# Reading an antibody interface on a bacterial ferredoxin

Let's begin with a leucine, a lone branched, oily side chain in a loop crowded with cysteines and glycines. It belongs to our target, a bacterial 2Fe-2S ferredoxin-type domain-containing protein, and facing it is an antibody Fv whose variants we'll compare. Every structure and binding effect I describe is computed, not measured.

Here is the target: MPQVHWIMSNGDRVSDDVNDGTNLMDAAQMNGIPGVAGECGGCLSCATCHVYVDEAWLAACPPMDEVENAMLDIVIAPRQSGSRLSCQLIASAVLDGIVLHVPD

And here is the starting Fv: VH: EVQLVQSGAEVKKPGSSVKVSCKASGGSFSRYAVLWVRQAPGQGLEWMGGIVPIRGLTNYAQKFQGRVTITADESTSTAYMELSSLRSEDTAVYYCARPTDDPDDNVIWGQGTLVTVSS VL: NFMLTQPHSVSESPGKTVTISCTRSSGDGNVPPGYWYQQRPGSAPTTVIYRFKERPSGVPDRFSGSIDSSSNSASLTISGLKTEDEADYYCQSRDYSKYLMVFGGGTKLTVL

Modelled complex:
Amino acid sequence: MPQVHWIMSNGDRVSDDVNDGTNLMDAAQMNGIPGVAGECGGCLSCATCHVYVDEAWLAACPPMDEVENAMLDIVIAPRQSGSRLSCQLIASAVLDGIVLHVPD
Amino acid sequence: EVQLVQSGAEVKKPGSSVKVSCKASGGSFSRYAVLWVRQAPGQGLEWMGGIVPIRGLTNYAQKFQGRVTITADESTSTAYMELSSLRSEDTAVYYCARPTDDPDDNVIWGQGTLVTVSS
Amino acid sequence: NFMLTQPHSVSESPGKTVTISCTRSSGDGNVPPGYWYQQRPGSAPTTVIYRFKERPSGVPDRFSGSIDSSSNSASLTISGLKTEDEADYYCQSRDYSKYLMVFGGGTKLTVL
């Protein structure tokens, strides 16, 4: 089970072991992570599952598709090079230990 | 308060097209999707597609690809669903739905629009 | 793609408790459905559970949602059943890789 780490804007850290195949937005919601609302996220609803992937983990993430890229242009928090929609990140062995920074 | 008001019932002939409107009031129109779901008589809910108005981003269920067109007009806060080449099995109530950032309600549904396809 | 399976119908007496199940067909990932809708005859659906267990304002606390990641399933539990609870109930999840919504087939609840 891949381990996932959320770092909140105030520096608080939450970690959980996540079943393979679980998207990291659902995992955040199951762990009560504030700021990852995911209101219909991933079904062209809104970009509320926005996270910053830690620089050490960028190369491990799959490339974003054209839809995700477009949605990241309308997120509320500033878009950065590590910006991803966490619903597009799937728990797997490749992402075991991934660090996600939650935008404020 | 967020509300969705749809256009009235329509009776259409096979082979024609229908365009259903969905006007949103309250909340931000441009940043949240408008989703379209239909329900044939005695059947369950079936997702058709959706649009995010600010960028005109659309996605359609494979079953409807090529027959459905979803559009939005930000100036009137109105979304449209057009279904072409109508058949009798397209007889259904068509709903628009919209996620919201309102903590009191996660998803708001329109009242539904009955489209009847008969010869 | 995955499917959500619900029982076709359930029934129970007023004042009792009913549980409606919803199981995702794909076992990998163990991501249960997070949404439940109520649809009374002749009406549009309304949300009774979102984000796995949250209730919108105005939904009584006798409605509760739960999940079981090991069985890839969700349950809607309605305690203190009232005749007004008689409706169709749909679970819903999303396929985030394809930006799709997926509905369960629906469960008709009869309050006898």

Numbering runs sequentially along each chain, not by an antibody scheme. Each step makes one swap in the current lead, the best design so far.

## Heavy-chain L57A

Heavy-chain L57, in CDR-H2, rests against the target's helical A70 and M71. Introducing alanine lowers the predicted affinity, so leucine stays. The variant cannot be placed reliably, but I suspect a methyl group is too short to cover that nonpolar patch.

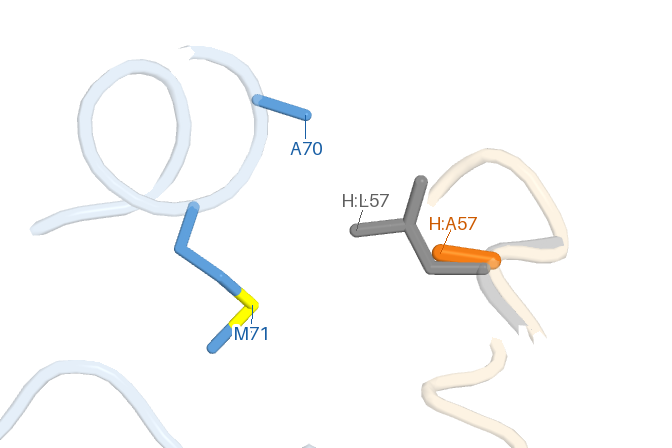
Heavy-chain L57A overlaid on the earlier pose, with the old side chain gray, the new one orange, and target A70 and M71 blue. Throughout, dashed lines are the polar contacts of just the one model drawn; the text counts only contacts that most of the models share.

## Light-chain G29N

Light-chain G29, in CDR-L1, just grazes target G21. Relative to the current lead, G29N makes the modelled interaction neither stronger nor weaker. Asparagine skims target G21, T22, N23 and D26, apparently too lightly to matter. We keep glycine.

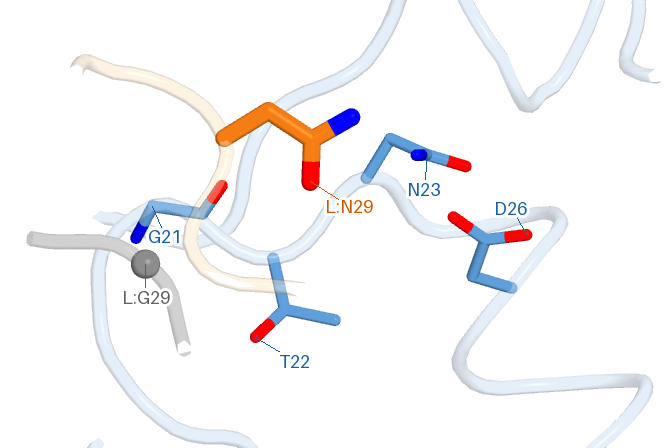
Light-chain G29N near target G21, T22, N23 and D26, with the old binder overlaid on the new pose.

## Light-chain Y96F

Light-chain Y96, in CDR-L3, lies against target M25 and C87, and its backbone hydrogen-bonds to Q88. Here's my read on the prediction for Y96F: probably a loss in affinity. No dependable pose emerges. Phenylalanine lacks only the hydroxyl, which that backbone bond doesn't use, so these contacts don't explain the loss. Tyrosine stays.

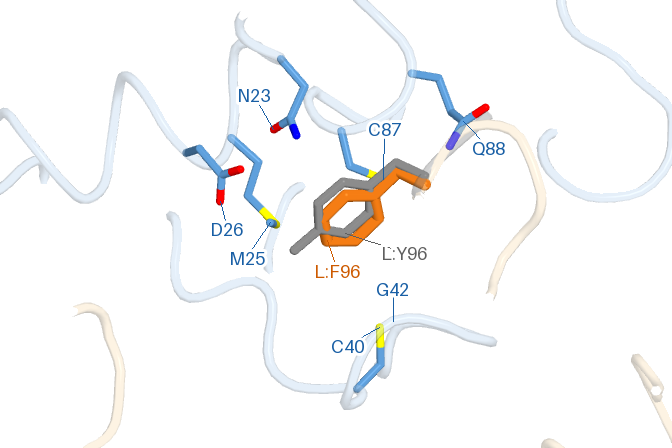
Light-chain Y96F among target N23, M25, D26, C40, G42, C87 and Q88.

## Light-chain V31K

Light-chain V31, in CDR-L1, sits against target T22 and D26. V31K is predicted to make a much looser binder than the current lead, and we drop it. You might expect lysine to pair with the aspartate, but the model finds no convincing arrangement. Perhaps the side chain is too long for this spot.

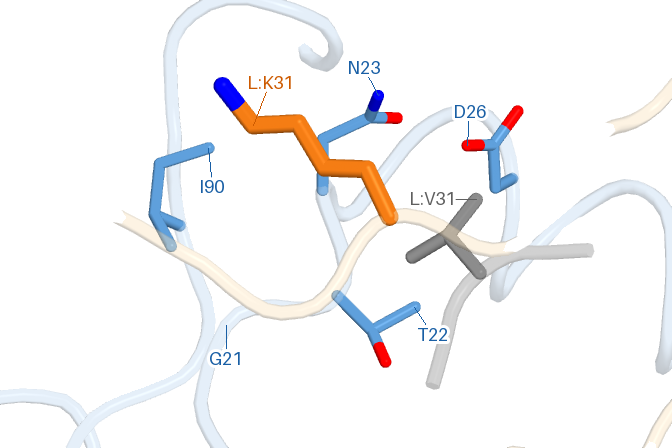
Light-chain V31K with target G21, T22, N23, D26 and I90.

## Heavy-chain T100N

Heavy-chain T100, in CDR-H3, has no consistent contact with the target. Introducing asparagine keeps the computed affinity about the same, and it finds no partner either. Elsewhere, heavy-chain R55 picks up target I74 and light-chain M101 meets target G42, without evident benefit. Threonine remains.

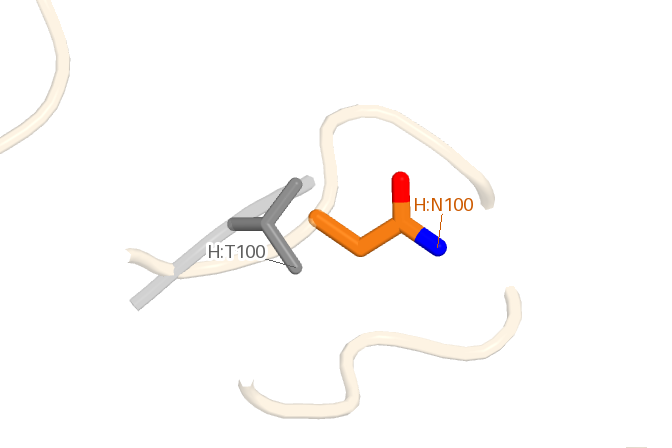
Heavy-chain T100N, with no target residue close enough to draw.

## Light-chain R94N

Light-chain R94, in CDR-L3, leans on target C40 in the cysteine-rich loop. Relative to the current lead, R94N makes the predicted interaction stronger, and we carry it forward.

Asparagine settles against target G41 and G42 and hydrogen-bonds to the G41 backbone, while heavy-chain L35 gains contact with target C43. Glycines leave their backbone accessible, so a short polar side chain plausibly fits this loop better than a long charged one.

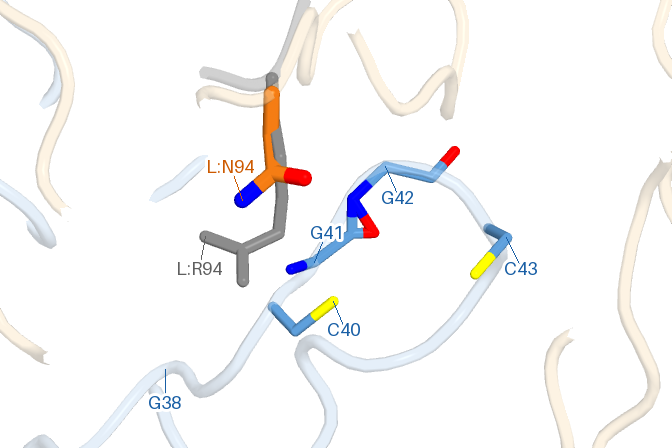
Light-chain R94N beside target G38, C40, G41, G42 and C43.

## Heavy-chain R55L

Heavy-chain R55, in CDR-H2, forms a salt bridge with target D73 and touches I74. My read on the prediction for R55L: probably a gain in affinity. This becomes the current lead.

Leucine gives up the salt bridge and covers target A70, M71 and I74. Heavy-chain A33 also meets target L44, our opening leucine, though light-chain N94 loses its bond to target G41. Burying a nonpolar helix face is likely worth more here than an ion pair competing with water.

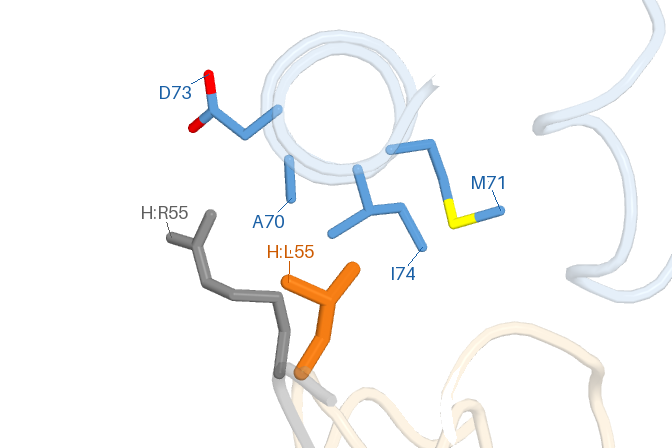
Heavy-chain R55L facing target A70, M71, D73 and I74.

## Heavy-chain L55V

Now we swap that heavy-chain leucine, which spans target A70, M71 and I74, for valine. L55V is expected to make a looser binder than the current lead. Valine only brushes A70 and I74, suggesting that oiliness without reach isn't enough. Leucine stays.

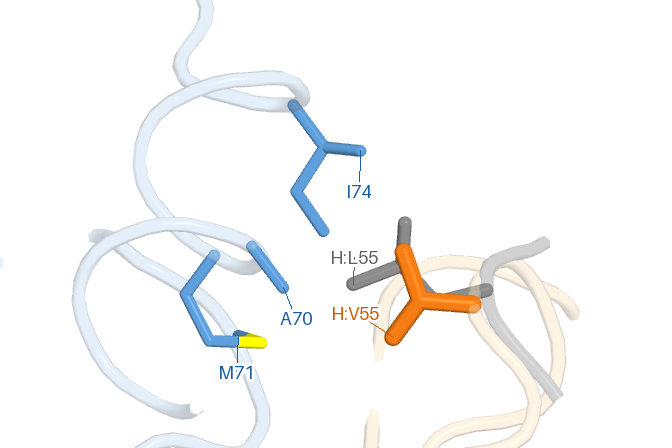
Heavy-chain L55V facing target A70, M71 and I74.

## Heavy-chain L55Y

Starting again from heavy-chain L55 on target A70, M71 and I74, we try tyrosine. Introducing L55Y lowers the predicted affinity. The ring lies against target D73 and I74 instead, and heavy-chain V52 loses target M71. It seems too bulky to sit where leucine does, so we keep leucine.

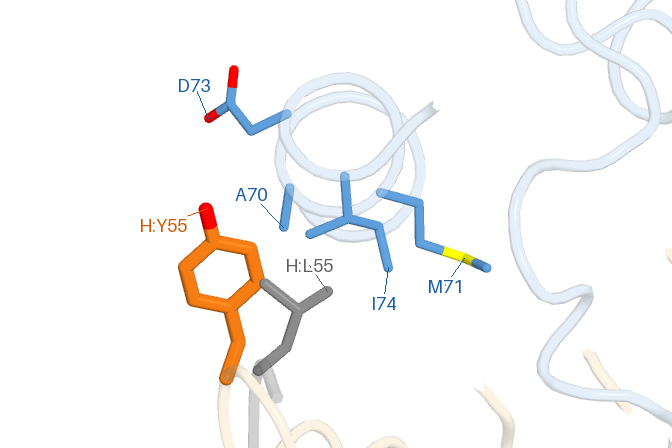
Heavy-chain L55Y facing target A70, M71, D73 and I74.

## Light-chain Y99V

Light-chain Y99, in CDR-L3, contacts target C43, D65, V67 and Q88, hydrogen-bonding to D65 and Q88. Relative to the current lead, Y99V makes the modelled interaction far weaker. There is no trustworthy pose to inspect, but valine presumably cannot replace either the ring's broad surface or its hydroxyl. Tyrosine stays.

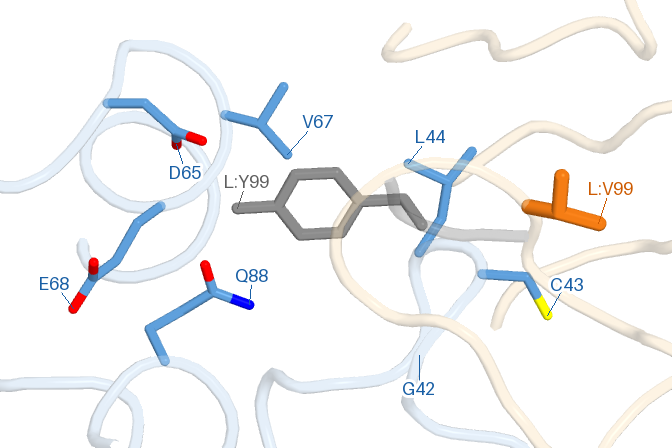
Light-chain Y99V overlaid on the earlier pose, with target G42, C43, L44, D65, V67, E68 and Q88.

## Heavy-chain A33Q

Heavy-chain A33, in CDR-H1, touches target L44. Here's my read on A33Q: probably no real difference in predicted affinity. Glutamine keeps that contact and hydrogen-bonds to the backbone of target C43 and L44. Light-chain N94 and Y99 gain contact with those two residues respectively, while heavy-chain P99 loses target C40. The new bonds may only repay the cost of stripping water from the amide. We keep alanine.

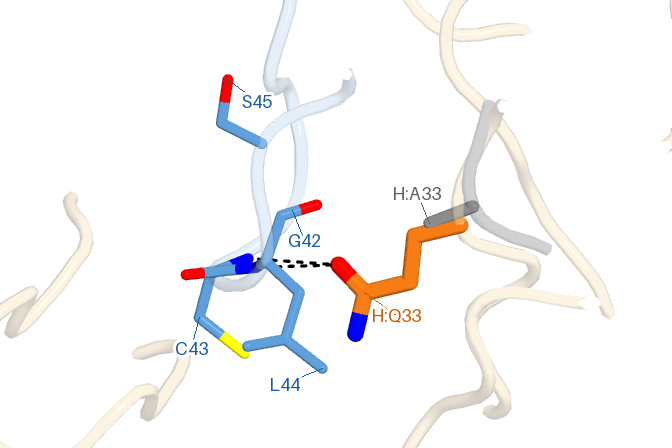
Heavy-chain A33Q beside target G42, C43, L44 and S45.

## Light-chain V31S

We return to light-chain V31, now against target T22, D26 and M30. V31S is predicted to make a tighter binder, and it joins the current lead.

Serine hydrogen-bonds to target D26, and the backbone of neighbouring light-chain N30 bonds to target G21 and T22. Farther off, the heavy-chain A33 backbone bonds to target S45, while heavy-chain P99 loses target C40. Remembering lysine, I infer that this position suits a small hydrogen-bond donor that lets the loop settle close.

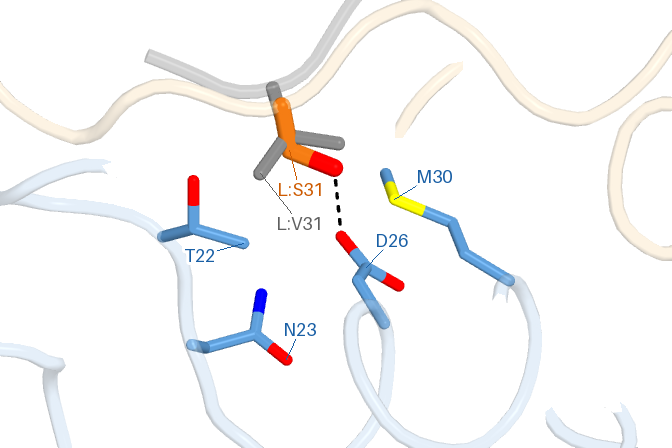
Light-chain V31S with target T22, N23, D26 and M30.

## Heavy-chain P99G

Heavy-chain P99, in CDR-H3, skims target E39, G41, G42 and S45. Introducing glycine leaves the computed affinity about where it was. Glycine brushes target E39, C40 and G41, and hydrogen bonds disappear between heavy-chain A33 and target S45, and between light-chain N94 and the target C40 backbone. The contacts don't explain why that costs so little. Proline remains.

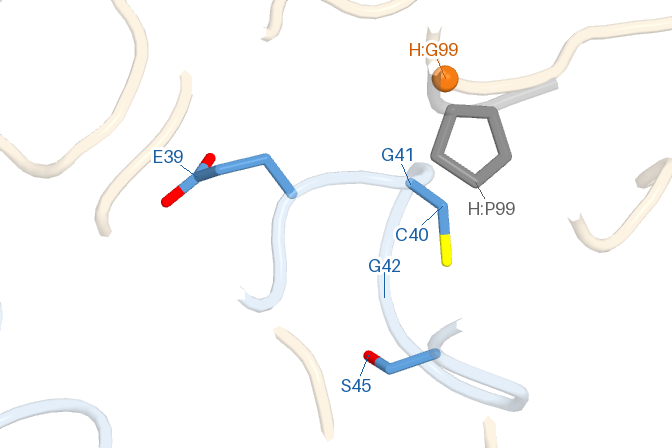
Heavy-chain P99G near target E39, C40, G41, G42 and S45.

## Heavy-chain D102R

Heavy-chain D102, also in CDR-H3, has no lasting target partner. Relative to the current lead, D102R makes the predicted interaction neither stronger nor weaker. Arginine is probably too distant for the charge reversal to tell. Light-chain R51 and N94 lose their bonds to the target backbone at A37 and C40, without apparent penalty. We keep aspartate.

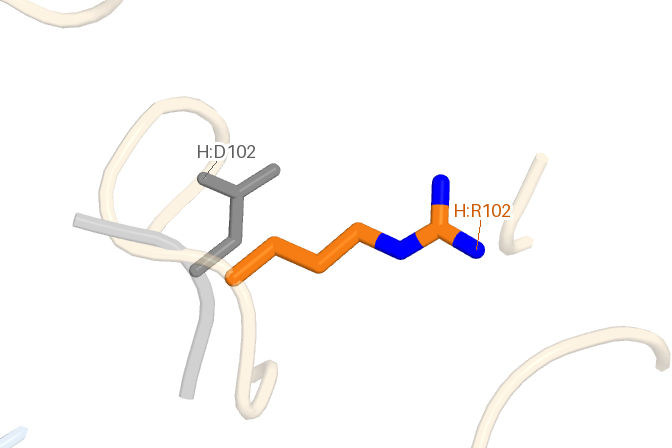
Heavy-chain D102R, with no target residue within drawing range.

## Heavy-chain D105G

Along the same loop, heavy-chain D105 makes no steady contact with the target. My read on the prediction for D105G: probably no real difference. Glycine grazes target E39, and light-chain R51 loses its salt bridge to that glutamate, hinting that the pair contributes little. The current lead stands.

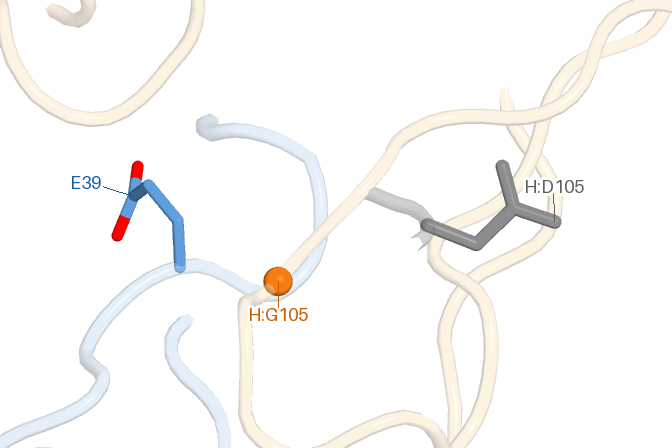
Heavy-chain D105G near target E39, with the old binder overlaid on the new pose.

## Light-chain R51Q

Light-chain R51, in CDR-L2, pairs with target E39, touches A37 and bonds to its backbone. R51Q is expected to make the binder neither tighter nor looser. Glutamine rests on target Q29 instead, while heavy-chain R31 loses target I76 and light-chain N94 loses its bond to target C40. Either the new contact compensates or the old ones are worth little. Arginine stays.

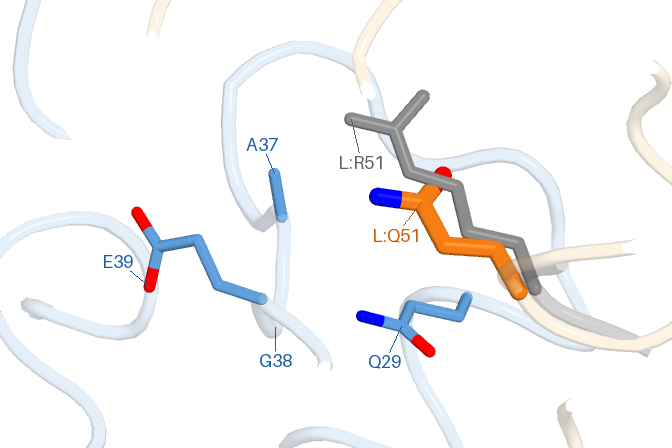
Light-chain R51Q with target Q29, A37, G38 and E39.

## Heavy-chain R55L with light-chain V31S/R94N

The best design of the series carries these three swaps. Its interface is confidently modelled, and its predicted binding is far better than the start's.

Here is its sequence: VH: EVQLVQSGAEVKKPGSSVKVSCKASGGSFSRYAVLWVRQAPGQGLEWMGGIVPILGLTNYAQKFQGRVTITADESTSTAYMELSSLRSEDTAVYYCARPTDDPDDNVIWGQGTLVTVSS VL: NFMLTQPHSVSESPGKTVTISCTRSSGDGNSPPGYWYQQRPGSAPTTVIYRFKERPSGVPDRFSGSIDSSSNSASLTISGLKTEDEADYYCQSNDYSKYLMVFGGGTKLTVL

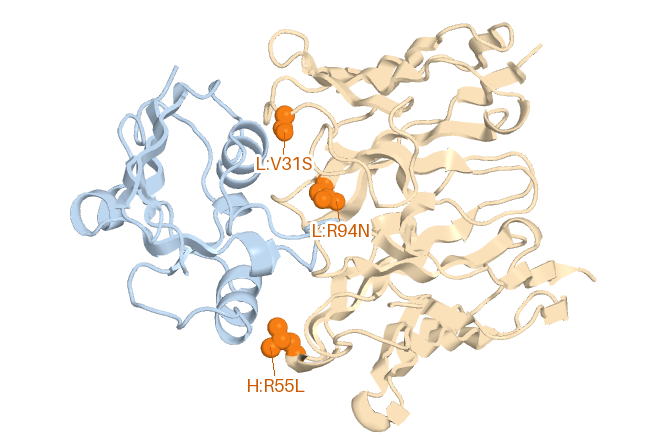
The whole complex, target pale blue and binder pale orange, with heavy-chain R55L and light-chain V31S/R94N as orange spheres.

So what does this target want? Over its A70, M71 and I74 helix face, the predictions favor leucines at heavy-chain 55 and 57. They disfavor shortening either, or putting arginine or tyrosine at 55. Around target Q88 they favor tyrosines at light-chain 96 and 99, and even phenylalanine falls short at 96.

Against the target's glycine-rich backbone and its D26, they favor compact polar residues, asparagine at light-chain 94 and serine at light-chain 31, over long positive ones. The CDR-H3 positions tried matter little, and neither salt bridge appears essential. What the predictions reward is a side chain whose size and chemistry both match the patch it faces.